Editing a nanobody against a bacterial carrier domain-containing protein

The target is a bacterial carrier domain-containing protein, possibly one domain of it: MNDENLNKLTDVFRTLFNYPDLVLHDGLVAADVPGWDSFNHINLIINIEEEFGVQFTNDEVTKMQNIGDLKKILALKIPA

The starting nanobody, numbered sequentially along its chain: EVQLVESGGGLVQPGGSLRLSCVGSGRRFNLYEMGWYRQAPGQEPEFLARIDYFGNTKYADSVKGRFTISRDLAKSTVYLQMDYLKPEDTAVYYCNAGSGVLGEEAWGQGTQVTVSS

Backbone model:
Amino acid sequence: MNDENLNKLTDVFRTLFNYPDLVLHDGLVAADVPGWDSFNHINLIINIEEEFGVQFTNDEVTKMQNIGDLKKILALKIPA
Amino acid sequence: EVQLVESGGGLVQPGGSLRLSCVGSGRRFNLYEMGWYRQAPGQEPEFLARIDYFGNTKYADSVKGRFTISRDLAKSTVYLQMDYLKPEDTAVYYCNAGSGVLGEEAWGQGTQVTVSS
Repeated sequence: MNDENLNKLTDVFRTLFNYPDLVLHDGLVAADVPGWDSFNHINLIINIEEEFGVQFTNDEVTKMQNIGDLKKILALKIPA
Repeated sequence: EVQLVESGGGLVQPGGSLRLSCVGSGRRFNLYEMGWYRQAPGQEPEFLARIDYFGNTKYADSVKGRFTISRDLAKSTVYLQMDYLKPEDTAVYYCNAGSGVLGEEAWGQGTQVTVSS
């Protein structure tokens, strides 16, 4: 995942969770981020899909256990 | 489009148990909150139980302690375990999927549960 796409992803998180200093390290999980409940998890996925022009499958969203998983799955969906 | 298929209904004696299943499909289905409702003839639909993506549950007072909702995200399936069944539990049971973010709601076709001697 290149730096441009990581910056875009980071901005989606920071905006959604109103957390301007958030850093997306690979081990980050929902419990680490205030306000990351089921409602905002859906919002997050939708905002990522819109920002990058991608669509996640059910299997892909189920496999996102942490930010590292999210980064890997997203990188495979983004055109080269 | 989200599609839901219930199964596991049938005839059971009072005091018995039954496990309902709801298999879902569609884009983003696993993110939706899932729930169970029931409707007896001539009555309003009744909320029973709900489970969100993170596994948090809510139950109607009428079924607490007897019904348990659970979810297997890998199989895109939600379950309703029903214990200590009574004749008044006789109804058509519906699976529901909803997202307040998307303003979407989907219903299964229903499965009949009959509790009778």

All structures and outcomes here are computed predictions, and none comes from a measurement.

Round 1. L102I, in CDR3, leaves predicted binding about the same, and the starting design remains the incumbent. Leucine rests against target I46, whereas isoleucine finds no lasting partner, and binder V101 also loses its contacts with target F39, I42 and N43. The contacts do not explain why these losses cost so little.

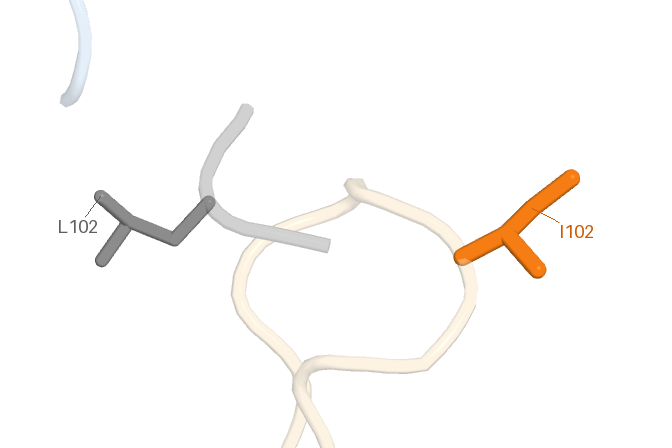
L102I, with the old binder laid onto the new pose, the old side chain gray and the new one orange; target residues, blue in close-ups, are too distant to appear. Dashes in these pictures mark polar contacts in a single prediction; some don't hold up in repeat predictions, and the text doesn't count them.

Round 2. Y53F/G98Y, spanning CDR2 and CDR3, is strongly disfavored by the calculation and is dropped. Binder Y53 lies against target H41 and hydrogen-bonds to S38 and the V61 backbone, while G98 has no stable contact. The variant cannot be placed reliably on the target, and neither edit can be blamed alone.

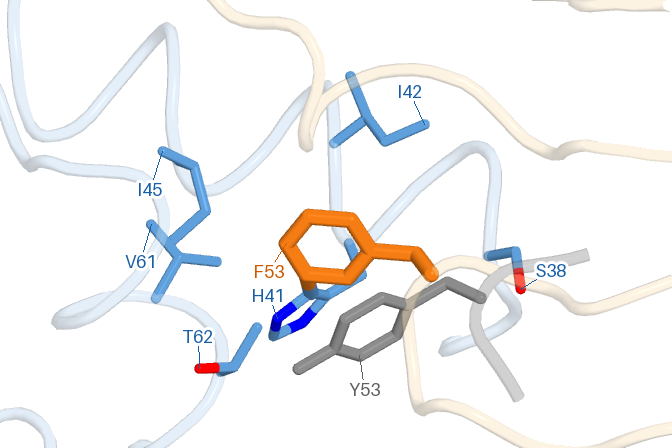
Y53F with target S38, H41, I42, I45, V61 and T62.

Round 3. G100E, in CDR3, is predicted to bind more tightly and becomes the incumbent. Glycine only grazes target F39, but glutamate packs against it, and binder L102 gains a contact with target I42. The benefit probably comes from giving the aromatic ring a side chain to lean on, since no salt bridge appears.

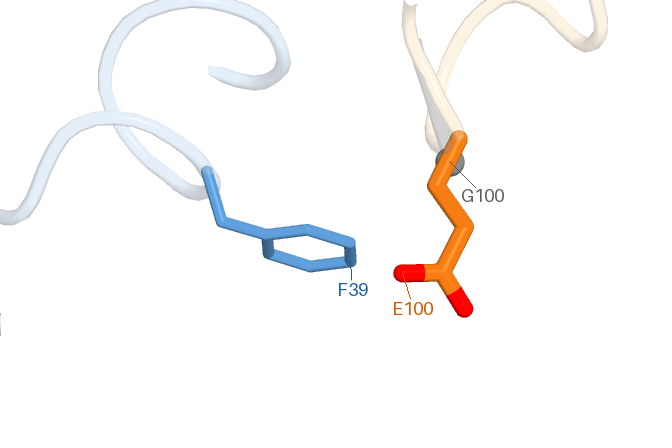
G100E with target F39.

Round 4. With F54T, in CDR2, predicted binding is much weaker, so F54 stays. Its ring nestles among target A30, W36, D37, S38 and H41, and with threonine no dependable complex emerges. A small polar side chain probably cannot cover so broad a patch.

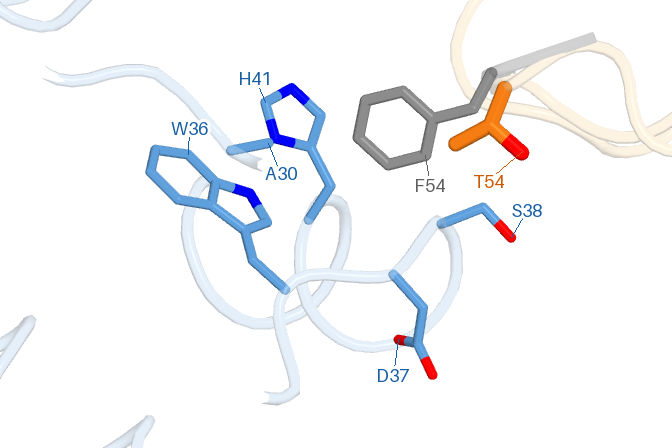
F54T with target A30, W36, D37, S38 and H41.

Round 5. V101Y, in CDR3, is expected to be a stronger binder and is carried forward. Tyrosine keeps valine's contacts with target F39, I42 and N43, reaches I46 and adds a hydrogen bond to N43. Binder R28 now also meets I46. This helical surface seems to suit a large ring with a polar tip, which can cover hydrophobic residues and pair with an amide.

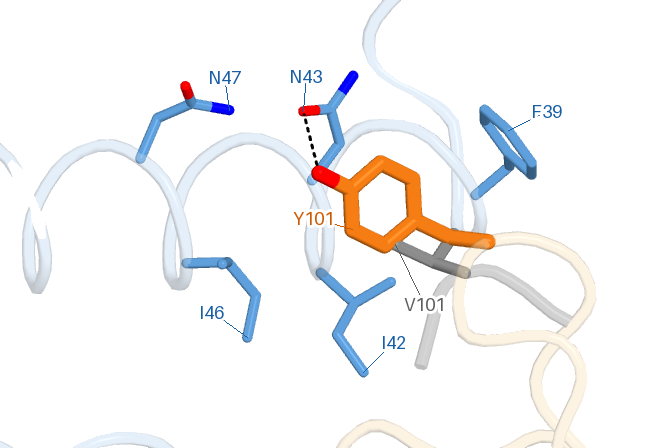
V101Y with target F39, I42, N43, I46 and N47.

Round 6. N30D, in CDR1, is predicted to bind far more weakly and is discarded. Asparagine packs against target N58, makes a backbone hydrogen bond to it and hydrogen-bonds to T62. The aspartate variant has no trustworthy binding geometry. Since the two side chains are alike in shape, the likely cause is the lost amide donor or the added charge.

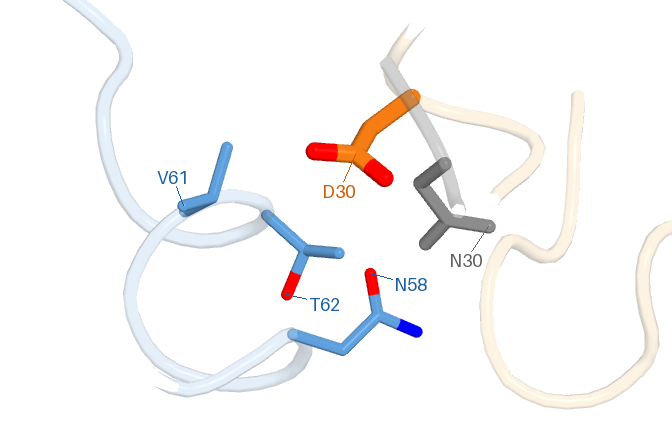
N30D with target N58, V61 and T62.

Round 7. F54D is heavily disfavored by the calculation, and the incumbent stands. The ring's contacts with target A30, W36, D37, S38 and H41 again give way to an uncertain placement. Besides removing aromatic surface, aspartate would bring a negative charge near target D37, which may add repulsion.

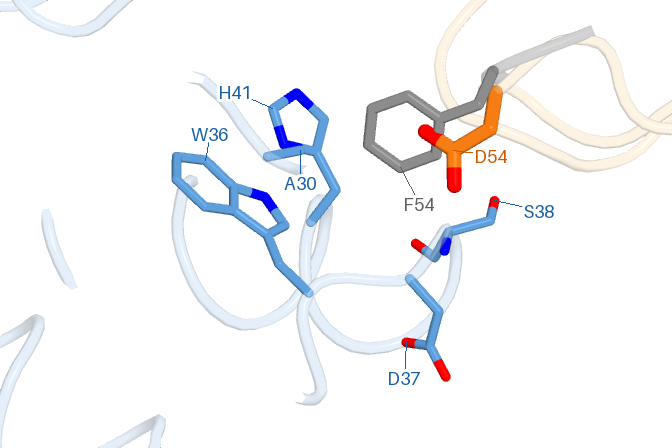
F54D laid onto the earlier design's pose, with target A30, W36, D37, S38 and H41.

Round 8. Y53F alone makes little difference to predicted binding and is not kept. The ring still lies against target H41, but the hydrogen bond to the V61 backbone goes with the hydroxyl. That bond therefore appears dispensable in this incumbent.

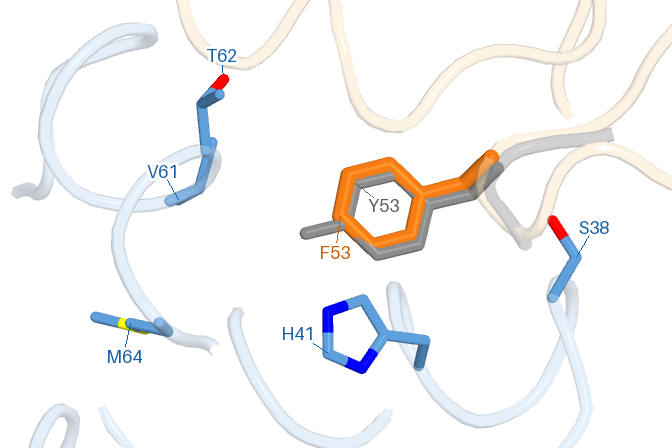
Y53F with target S38, H41, V61, T62 and M64.

Round 9. Y53K/F54W is expected to be a much weaker binder and is set aside. Lysine still touches target H41 but loses the bond to V61, while tryptophan meets the same residues as phenylalanine. Round 8 suggests the lost bond is not enough to explain this. The missing ring or new charge at 53, or the extra bulk at 54, could be responsible.

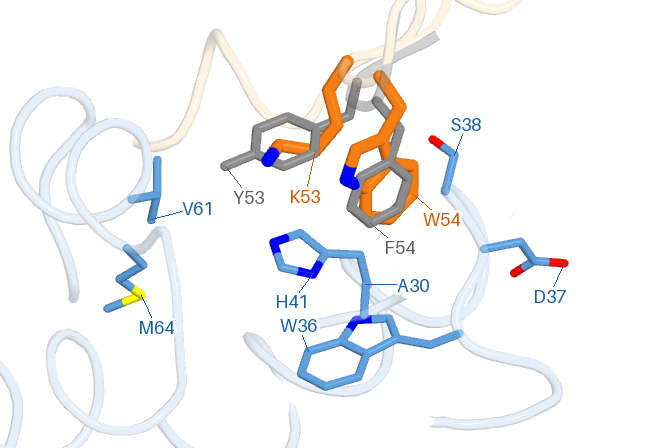
Y53K/F54W with target A30, W36, D37, S38, H41, V61 and M64.

Round 10. For F29I/G98F, in CDR1 and CDR3, predicted binding is far weaker, and the pair is rejected. Binder F29 makes only a backbone hydrogen bond to target N58, and G98 has no persistent contact. The variant yields no reliable complex, so contacts cannot show which edit does the harm.

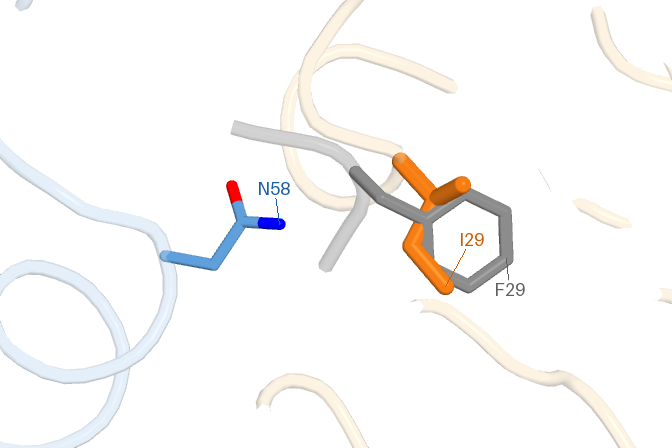
F29I with target N58.

Round 11. E100S is predicted to bind about as tightly as the incumbent, which keeps E100. Serine packs against target F39 as glutamate does, supporting the view that this position needs no charge.

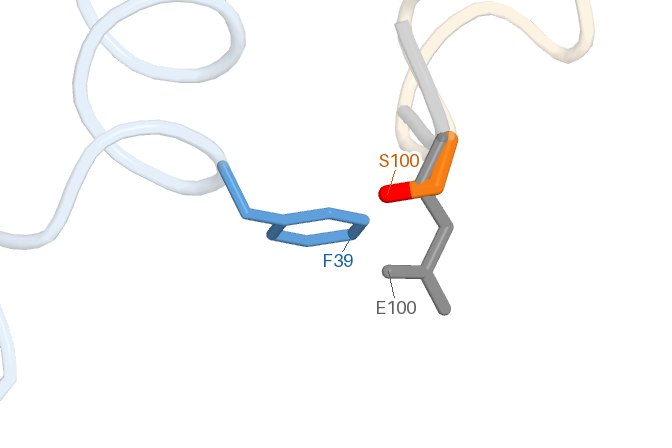
E100S with target F39.

Round 12. E100Y is disfavored by the calculation and is not adopted. Tyrosine also rests on target F39, so the contacts alone do not explain the decline. Since glutamate and serine both fare better, a bulky ring may fit poorly beside binder Y101.

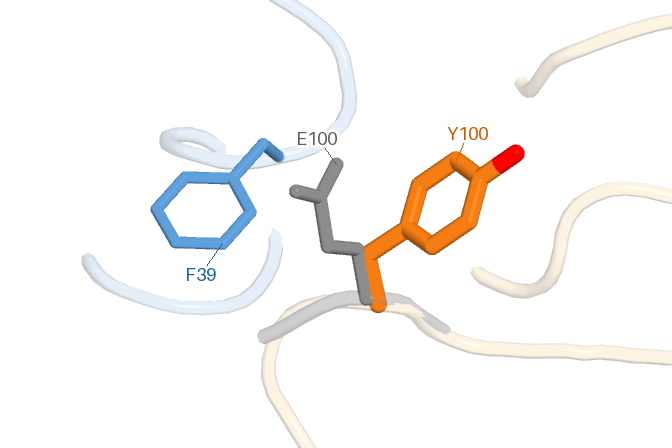
E100Y with target F39.

Round 13. With E33D/G98Y, in CDR1 and CDR3, predicted binding is stronger, and both edits enter the incumbent. Binder position 33 only brushes target S38 before and after, and position 98 still has no stable contact. The gain may be indirect, perhaps through loop shape, and cannot be assigned to either edit. G98Y was also part of the disfavored pair in round 2, so its context seems to matter.

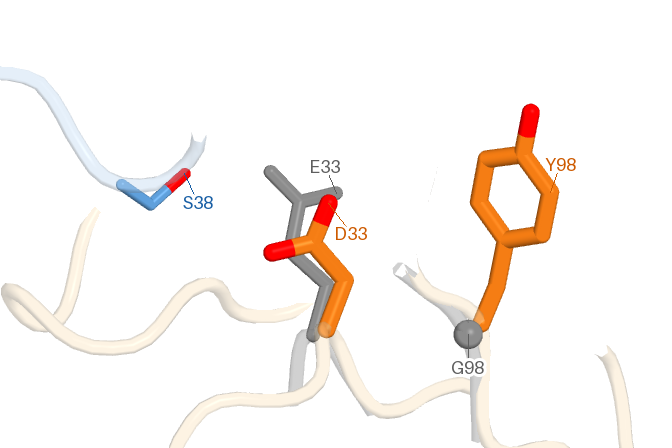
E33D/G98Y with target S38.

Round 14. R28Y, in CDR1, leaves predicted binding essentially unchanged, so R28 stays. Tyrosine trades the salt bridge with target E49 for a hydrogen bond and packing, keeps the I46 contact and the backbone bond to N58, and adds I42. Binder N30 loses its backbone bond to N58. The extra packing plausibly offsets the polar losses.

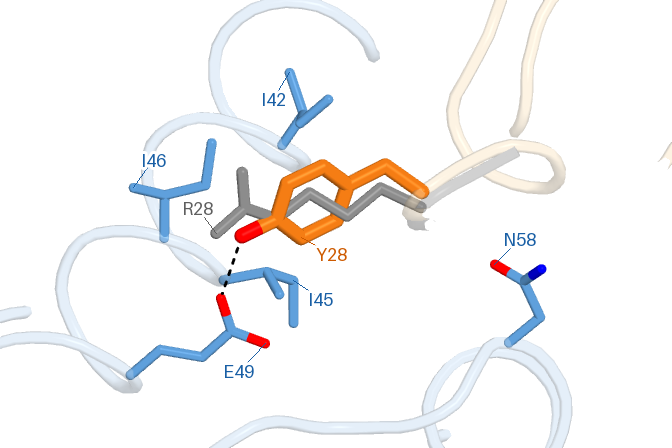
R28Y with target I42, I45, I46, E49 and N58.

Round 15. F29I alone is favored by the calculation and joins the incumbent. Its backbone hydrogen bond to target N58 persists while that of binder N30 disappears, so the contacts do not account for the gain. The result casts suspicion on G98F in round 10, although the surrounding sequence has since changed.

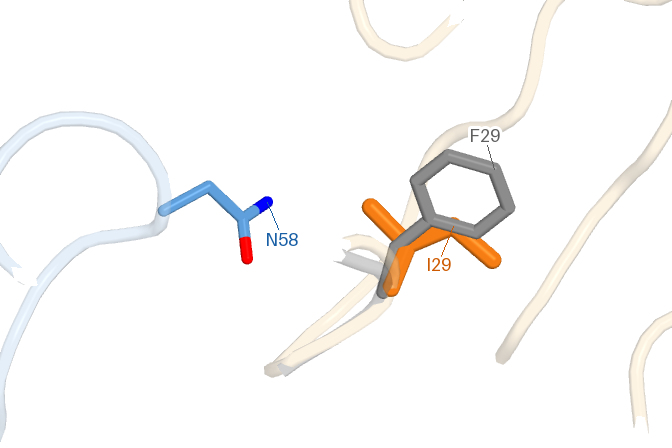
F29I with target N58.

Round 16. N30D, now on the updated incumbent, is again expected to be a far weaker binder and is dropped. Asparagine here packs against target N58 and hydrogen-bonds to T62, whereas aspartate leaves the complex poorly defined. The same result in two backgrounds strengthens the case for a neutral amide.

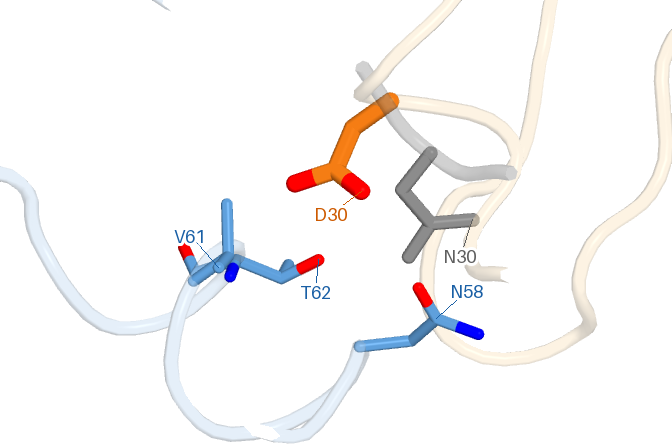
N30D laid onto the earlier design's pose, with target N58, V61 and T62.

Round 17. I29V/F54L is predicted to bind much more weakly, and the incumbent is retained. Valine preserves the backbone bond to target N58. Leucine keeps target D37 and S38 but loses A30, W36 and H41. That shrinkage, together with rounds 4 and 7, points toward F54L, though I29V may contribute.

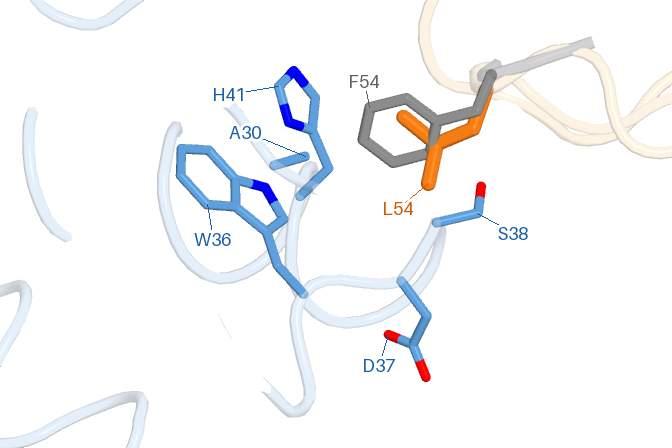
F54L with target A30, W36, D37, S38 and H41.

Round 18. R27Y, in CDR1, is strongly disfavored by the calculation, so R27 remains. Arginine forms a salt bridge with target E49 and both packs against and hydrogen-bonds to Q55. Tyrosine merely skims Q55. Unlike at position 28, the ring gains nothing to replace the salt bridge, which probably explains the different outcome.

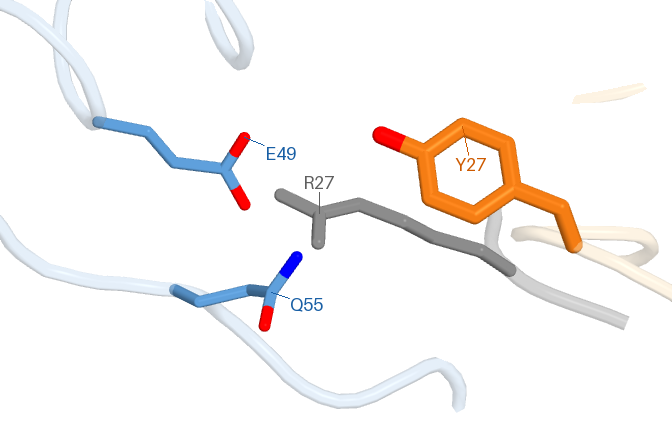
R27Y with target E49 and Q55.

The best design is the incumbent from round 15, which carries F29I/E33D/G98Y/G100E/V101Y and is predicted to bind far more tightly than the start.

Its sequence: EVQLVESGGGLVQPGGSLRLSCVGSGRRINLYDMGWYRQAPGQEPEFLARIDYFGNTKYADSVKGRFTISRDLAKSTVYLQMDYLKPEDTAVYYCNAYSEYLGEEAWGQGTQVTVSS

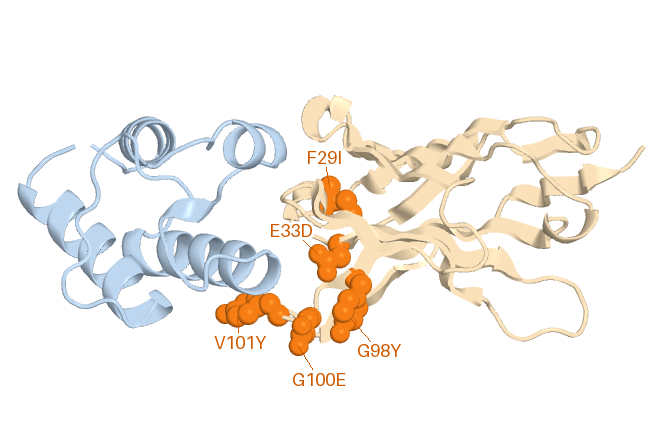
The whole final complex, with the target pale blue, the binder pale orange and the side chains that differ from the start as orange spheres.

Against this target, the predictions favor an interface shared by all three binder loops. In CDR1, they favor arginine at 27 for target E49 and Q55, and a neutral asparagine at 30 for N58 and T62. Position 28 accepts arginine or tyrosine, and isoleucine is preferred to phenylalanine at 29. Backbone bonds from binder 26, 28 and 29 hold target N58, while binder L31, never edited, lies on target H41, I42, I45 and V61.

In CDR2, the predictions favor phenylalanine at 54 for the patch around target W36 and H41, and accept tyrosine or phenylalanine at 53. In CDR3, they favor tyrosine at 101 across target F39, I42, N43 and I46, flanked by glutamate or serine at 100 and by leucine at 102. Binder D33 and Y98 are favored as a pair despite little direct contact. The changes to avoid, by the same predictions, are a smaller or charged residue at 54, aspartate at 30, and tyrosine at 27 or 100, along with the pairs Y53K/F54W, Y53F/G98Y and F29I/G98F in the backgrounds tried.